Interviewer: The target is a bacterial PqqD family protein.

Its sequence: MKENYIIKNNRIISRLIDGKMVILNSEGKTLYILNEIGTKIWELCDGSNRIKDIVSKLCHEYDIEKDIAKKDVLDFVNQLLQADLLFVSKDSGQE

The starting minibinder: MEYYRPNLREDLAIIASIISRLRFLLGDEGEEDVDDMTLDELERVLERQGRKIERLAREHGDEEYEDYAFLYYAARYLIERARRQ

Here is the predicted structure of the unmutated complex.
Amino acid sequence: MKENYIIKNNRIISRLIDGKMVILNSEGKTLYILNEIGTKIWELCDGSNRIKDIVSKLCHEYDIEKDIAKKDVLDFVNQLLQADLLFVSKDSGQE
Amino acid sequence: MEYYRPNLREDLAIIASIISRLRFLLGDEGEEDVDDMTLDELERVLERQGRKIERLAREHGDEEYEDYAFLYYAARYLIERARRQ
């Protein structure tokens, strides 16, 4: 959820290819190719960031309007959660 | 913003990038331009690369070639997906 930290499923293998993250799910049945911004979001899902932290970092690095970025990041992270590529955690190493 | 979505043009570009990277990693020189290859030609090159990767992994250890195996399987998956388009 929005108040939880976002972490990658550790069974997922991913590699950066031609500037895009390529992800195979744990069963090797589905492959995802992320664009530049999706790749950045994926990299930020390291257990140290909540949705609001990811949005803030994207708006700082890219010229993206905050409300648009918030909606897009939430939609994207939810899609990856539904695909079992990401998990949520109430506690990260930051508390 | 679109962060991921199956796309034939993008799939083909990634296949070409993977085969080019494997060509470099495996030391295969003198091959024709990957960008001009048909899907059938790409598959033939990839399967030859896969056989070489399998042999090298047996000779030197699977862990040393994990990245090569990922590239092979990702490209094989994308070729199969492209054929369904």

Designer: All structures and binding outcomes here come from a model, and none is measured.

Interviewer: The first candidate is E2L+I14M. The binder's Glu2 hydrogen-bonds through its backbone to target Asn35, and its Ile14 rests on target Ile33. Is it predicted to attach better than the starting design?

Designer: Yes, it is predicted to attach better, and it becomes the reference. Leu2 lies against target Asp72, while Met14 reaches target Ile17, Lys20, Val22 and Ile33. Flexible methionine probably covers this largely nonpolar patch better, though either mutation could be responsible.

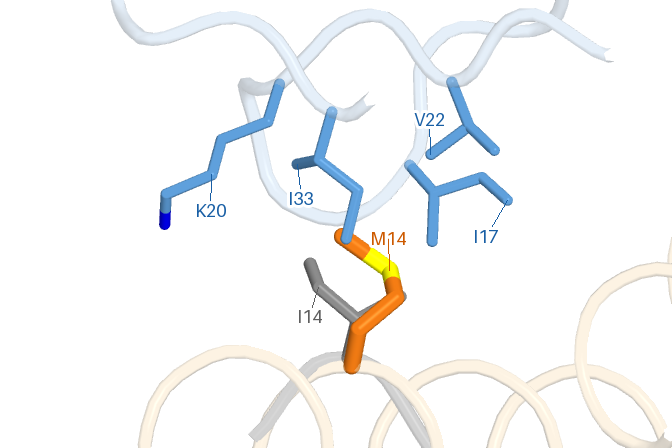
I14M beside target Ile17, Lys20, Val22 and Ile33, with the old side chain gray, the new one orange and the target blue. Dashes in these pictures mark polar contacts in a single prediction; some don't hold up in repeat predictions, and the text doesn't count them.

Interviewer: Next is Y3F+Y73K. Tyr3 leans on target Phe76, and Tyr73 has no steady contact. Should we expect the binder to engage more strongly?

Designer: Yes, more strongly in the model, so both mutations carry forward. Phe3 nestles among target Tyr32, Leu34, Phe76 and Leu80, and Lys73 meets target Leu24. Binder Leu2 also gains a backbone hydrogen bond with target Asn35. Shedding the hydroxyl may help ring 3 settle into greasy surroundings.

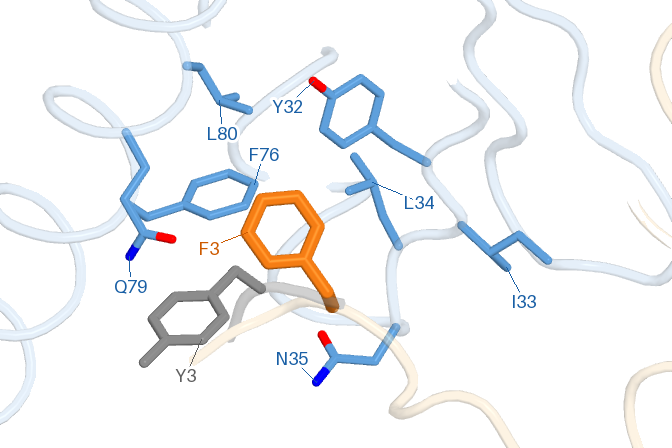
Y3F with target Tyr32, Leu34, Phe76 and Leu80.

Interviewer: In L8K+R21D+Y68L, Arg21 only grazes target Leu16, and the other two have no lasting contact. Does predicted binding go up?

Designer: No, it goes down. None of the new side chains holds on to the target, and binder Met14 trades target Ile17 for Ile33. These small changes don't clearly explain the loss.

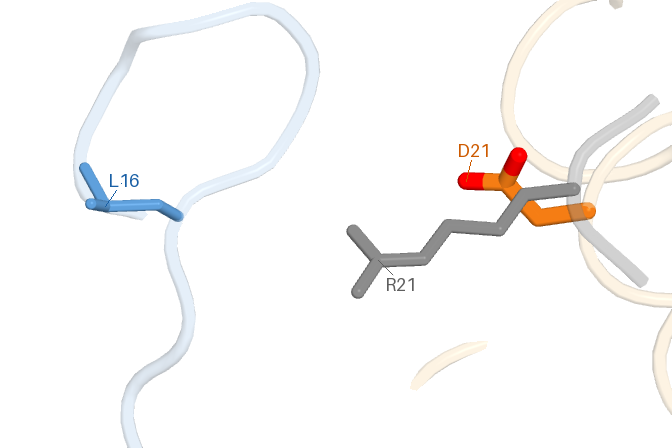
R21D near target Leu16.

Interviewer: Take D67Y+F70Y. Asp67 forms a salt bridge with target Arg15, and Phe70 sits on target Ile13, Ser14, Arg15, Val22 and Leu24. Is computed affinity enhanced over the reference?

Designer: No, computed affinity is diminished. Tyr70 adds hydrogen bonds to the target backbone at Ile13, Val22 and Leu24, but Tyr67 merely brushes Arg15. The new bonds may not repay the lost charge pair and the cost of burying a hydroxyl.

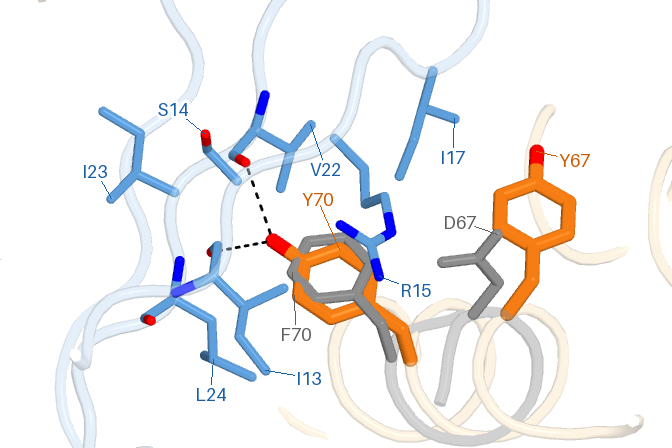
F70Y and D67Y with target Ile13, Arg15, Val22 and Leu24.

Interviewer: F3I+I18F+F70M replaces Phe3 and Phe70 in their respective patches, plus Ile18, which touches target Ile17. Is this a stronger or weaker predicted binder?

Designer: A much weaker one in the model. Phe18 and Met70 keep their predecessors' partners, but Ile3 retains only target Phe76. A short, branched side chain probably cannot fill the ring's space, although the other mutations may contribute.

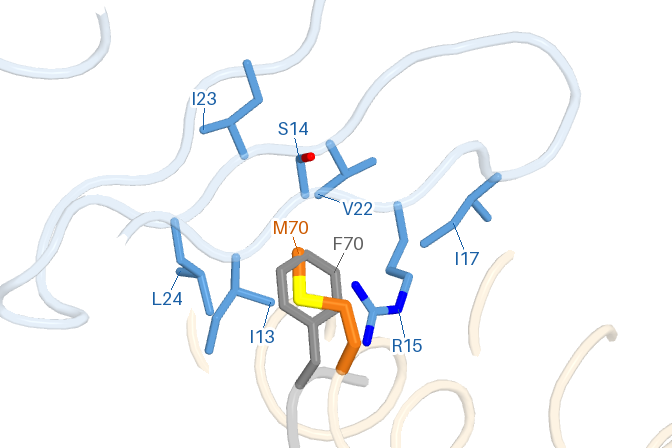
F70M with target Ile13, Ser14, Arg15, Val22 and Leu24.

Interviewer: F70L+L78H changes Phe70 again, along with Leu78, which rests on target Leu31. Does the model have it attaching better?

Designer: No, it is predicted to attach far less well. Leu70 no longer reaches target Ile13, and His78 moves from Leu31 to target Ile33. A smaller residue at 70 and a more polar one at 78 plausibly both cover the nonpolar surface less well.

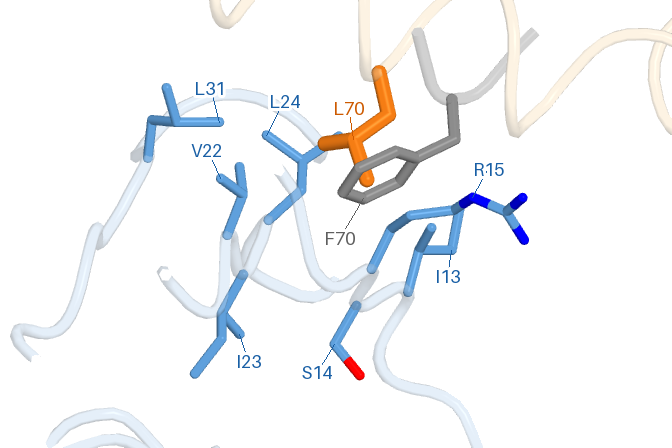
F70L with target Ile13, Arg15, Val22 and Leu24.

Interviewer: Now M1E+Y4F+R21H. Met1 skims target Asn35 and Gln79, and Arg21 skims Leu16. Tyr4 contacts target Lys20, Ile33, Leu34 and Asn35, pairing its backbone with Ile33. Is stronger engagement expected?

Designer: No, far weaker engagement is expected. Glu1 and His21 make no steady contact. Phe4 lies against target Tyr32, Ile33, Leu34 and Phe76, and the backbone bonds from binder positions 2 and 4 disappear. That suggests the binder's N-terminal segment loses its alignment along the target strand.

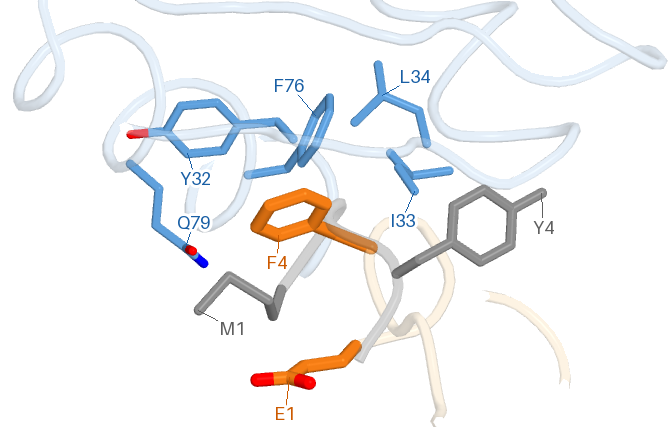
Y4F and M1E with target Tyr32, Ile33, Leu34, Phe76 and Gln79, the old binder laid onto the new pose.

Interviewer: Y4L+L78M replaces that same Tyr4, and Leu78 on target Leu31. Does it improve predicted binding?

Designer: No, it is predicted to bind worse. Leu4 keeps the backbone bond to target Ile33 but lets go of Leu34, while Met78 spans target Leu31 and Ile33. Tyrosine's broader surface may matter, though the contacts change too little to be sure.

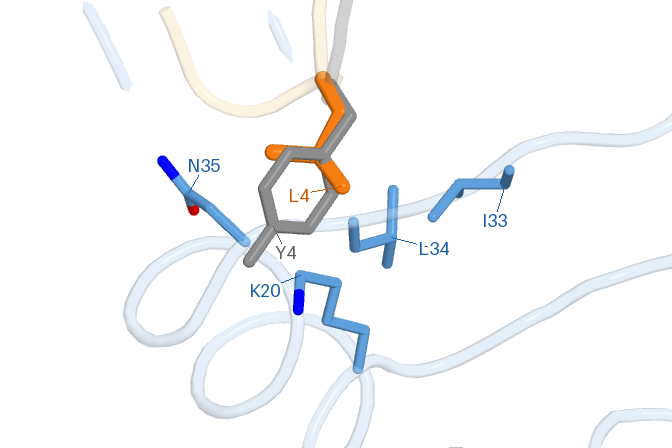
Y4L with target Lys20, Ile33, Leu34 and Asn35.

Interviewer: Consider L2T+Y77A+L78T. Leu2 touches target Ile37, Gly38 and Phe76 and pairs its backbone with Asn35. Tyr77 covers target Lys29, Thr30 and Leu31, and Leu78 shares Leu31. Is modelled affinity enhanced?

Designer: No, modelled affinity is greatly diminished, and the binder shifts. Thr2 keeps just a hydrogen bond to Asn35, Ala77 touches only Leu31, and Thr78 hardly reaches the target. Shrinking all three likely removes too much packing.

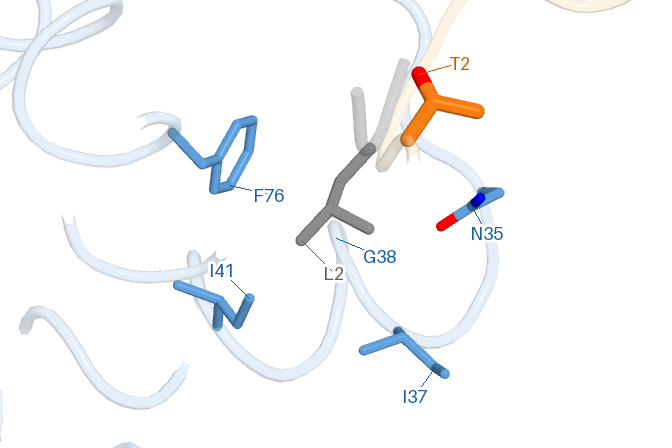
L2T with target Asn35, Ile37, Gly38 and Phe76.

Interviewer: In E66D+L71M, Glu66 lies against target Ile13 and Leu71 against target Ile17. Stronger or weaker than the reference, by prediction?

Designer: Neither; predicted binding is equivalent, so the reference stays. Asp66 just grazes target Arg15, and Met71 just grazes Ile17. Binder Met14 picks up target Val22 and Ile33, which may offset the lighter contacts.

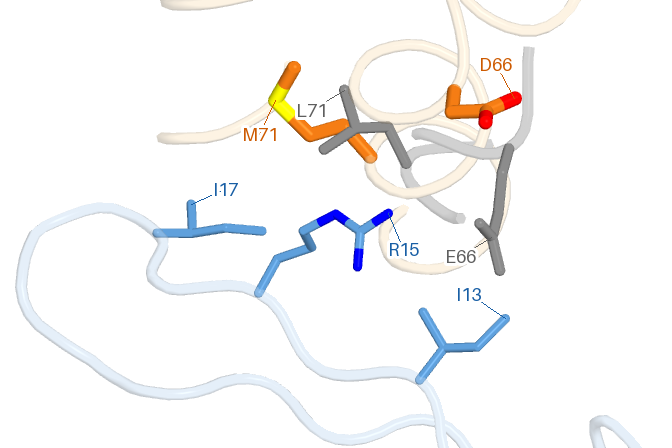
E66D and L71M with target Ile13, Arg15 and Ile17.

Interviewer: M14N+L78Y replaces Met14, on target Ile17, and Leu78, on target Leu31. Is better attachment predicted?

Designer: No, predicted attachment is far poorer, and the model cannot place the binder reliably. With no contacts to read, I can only infer that polar asparagine suits Ile17 badly, or that tyrosine crowds Leu31.

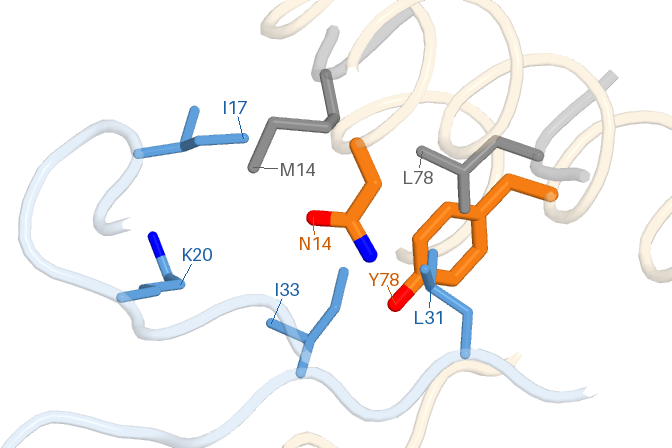
L78Y and M14N with target Ile17, Lys20, Leu31 and Ile33.

Interviewer: F3M+F70E changes Phe3, beside target Phe76 and Leu80, and Phe70, over target Val22 and Leu24. Will it engage more strongly in the model?

Designer: No, much less strongly in the model. Met3 keeps most of its neighbours but swaps Leu80 for target Gln79. Glu70 touches target Ile13 and forms a salt bridge with Arg15, yet abandons Val22 and Leu24. A charge pair seems a poor substitute for that hydrophobic cover.

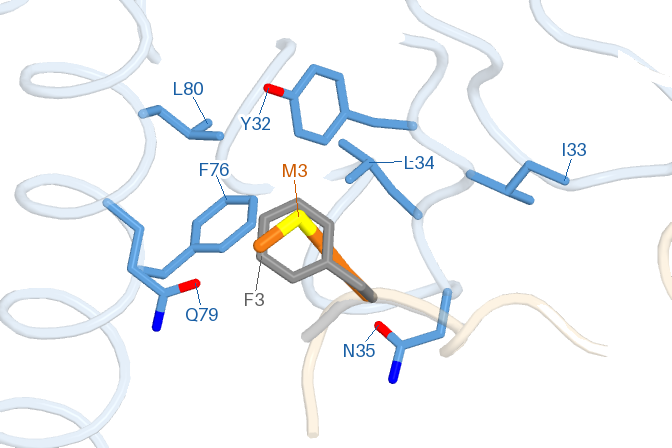
F3M with target Tyr32, Leu34, Phe76, Gln79 and Leu80.

Interviewer: Next, L2N+I18L. Leu2 rests on target Ile37, Gly38 and Phe76, and Ile18 on target Ile17. Does computed binding rise?

Designer: No, computed binding stays about the same, and the reference is kept. Asn2 loses that packing but has a backbone hydrogen bond to target Asn35, and Leu18 still meets Ile17. Position 2 apparently can do without a hydrophobic side chain.

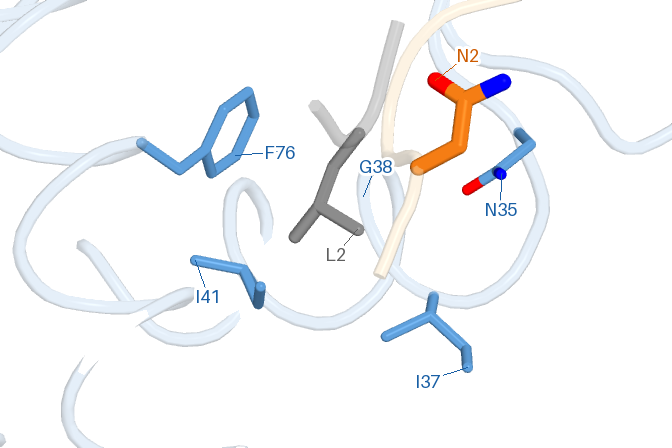
L2N with target Asn35, Ile37, Gly38 and Phe76.

Interviewer: F3Y+F70R alters Phe3 in the target's Leu34 and Phe76 patch, and Phe70 beside target Arg15. Is predicted affinity enhanced?

Designer: No, predicted affinity falls sharply, and the pose moves. Tyr3 hydrogen-bonds to target Gln79 but leaves Phe76. Arg70 quits its patch, bonding to the backbone of target Ser26 close to the like-charged Arg11, and binder Asp67 loses its salt bridge. A positive charge probably fits poorly next to Arg15.

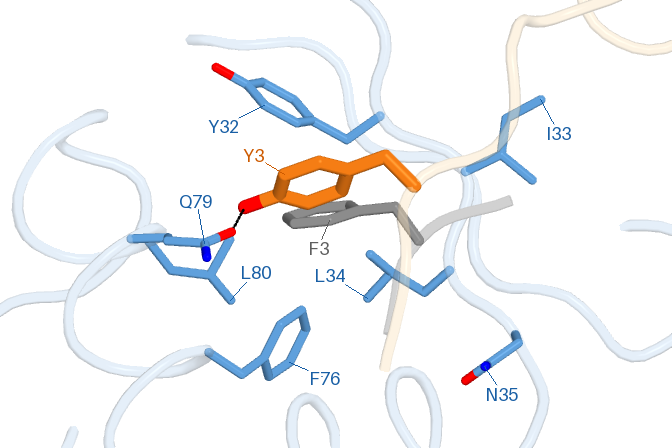
F3Y with target Tyr32, Leu34, Phe76, Gln79 and Leu80.

Interviewer: L2Q+I18W replaces Leu2, near target Ile37, and Ile18, on target Ile17. Does the model make it a stronger binder or a weaker one?

Designer: A weaker one, by prediction. Gln2 keeps a hydrogen bond to target Asn35, and Trp18 spreads over target Ile17, Val22 and Leu31. But the binder shifts, and its Phe3 loses target Tyr32, Leu34 and Leu80. Tryptophan's bulk may push it out of place.

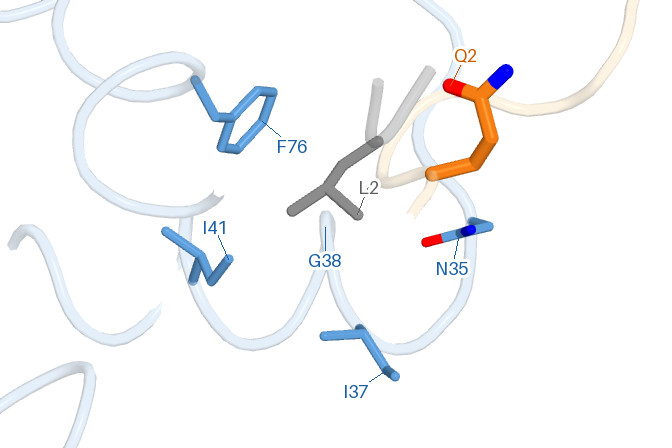
L2Q with target Asn35, Ile37, Gly38 and Phe76.

Interviewer: M14E+F70L changes Met14, on target Ile17, and Phe70, on the patch around target Val22. Is it expected to attach better?

Designer: No, it is expected to attach far less well, with no dependable pose. Leu70 still allowed a pose when paired with His78, so I suspect that a charge at 14, facing nonpolar Ile17, adds to the damage.

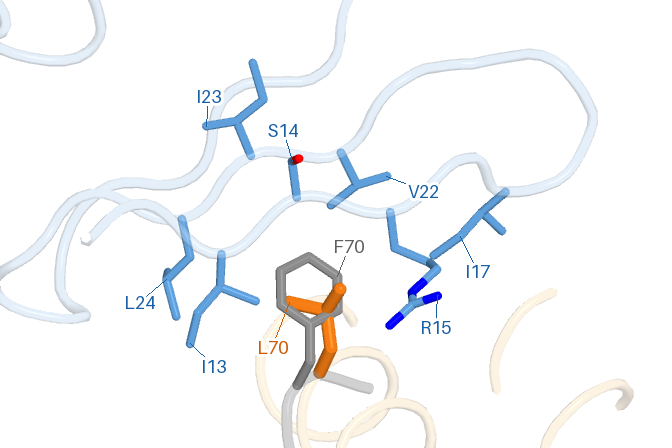
F70L with target Ile13, Arg15, Ile17, Val22 and Leu24.

Interviewer: In A13S+A16K+Y77I, neither alanine has a steady contact, while Tyr77 covers target Lys29, Thr30 and Leu31. Is stronger engagement predicted?

Designer: Yes, it is predicted to engage more strongly, and it becomes the reference. Ser13 and Lys16 stay off the target, and Ile77 touches only Lys29. Elsewhere, binder Met14 gains target Val22 and Ile33, and binder Ser17 meets target Asp18. The helices may sit more snugly, but no single mutation can take the credit.

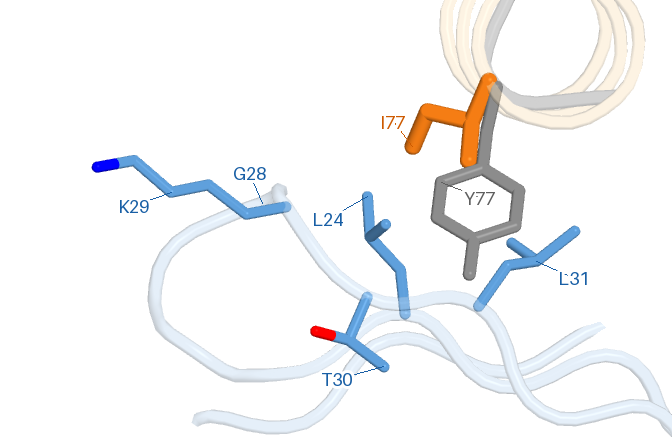
Y77I with target Lys29, Thr30 and Leu31.

Interviewer: Then D67W+I77N+R81Y. Asp67 pairs with target Arg15, Ile77 touches target Lys29, and Arg81 hydrogen-bonds to the backbone of target Leu31. Does modelled binding improve?

Designer: No, modelled binding is far worse, and no trustworthy pose emerges. Tryptophan cannot form the salt bridge, and the other mutations probably disturb the packing and hydrogen bond further along the helix.

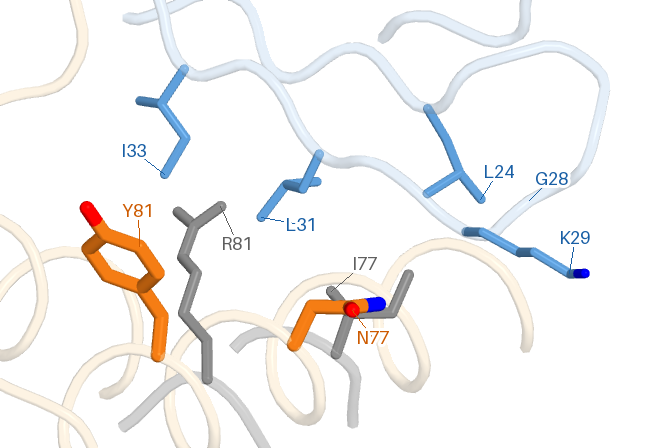
I77N and R81Y with target Lys29, Leu31 and Ile33.

Interviewer: Which design comes out best overall?

Designer: The one carrying E2L+Y3F+A13S+I14M+A16K+Y73K+Y77I. It is predicted to bind far better than the start, with a confidently modelled interface.

Its sequence: MLFYRPNLREDLSMIKSIISRLRFLLGDEGEEDVDDMTLDELERVLERQGRKIERLAREHGDEEYEDYAFLYKAARILIERARRQ

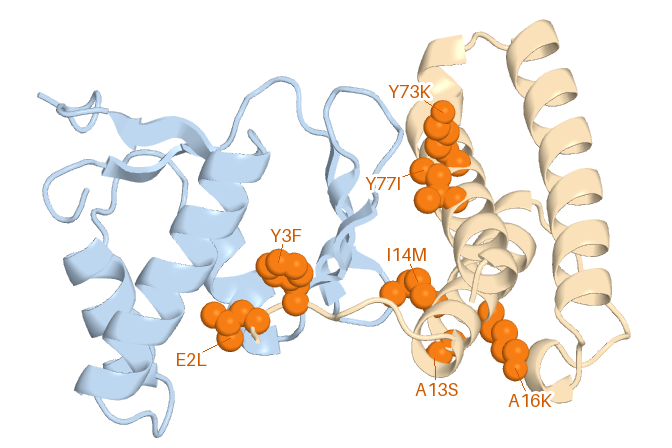
The final complex, with the target pale blue, the binder pale orange and side chains that differ from the start as orange spheres.

Interviewer: What does this target want from a binder?

Designer: The predictions favor hydrophobic cover, edged with polar contacts. They favor phenylalanine at binder position 70, over target Ile13, Val22 and Leu24, and at position 3, against target Leu34 and Phe76. Methionine suits position 14, across target Ile17, Lys20, Val22 and Ile33. Tyr4 lies on target Ile33, Leu78 on Leu31 and Ile33, and medium-sized nonpolar residues at 18 and 71 on Ile17. Isoleucine serves at 77, while position 2 is more forgiving.

At the edges, they favor keeping binder Asp67 opposite target Arg15, and Arg21 and Arg81 within reach of the target backbone. They disfavor replacing Phe70, especially with a charge, putting polar residues at 14 or 78, and shrinking 3 or 4. Since the mutations always come in groups, each preference is an inference.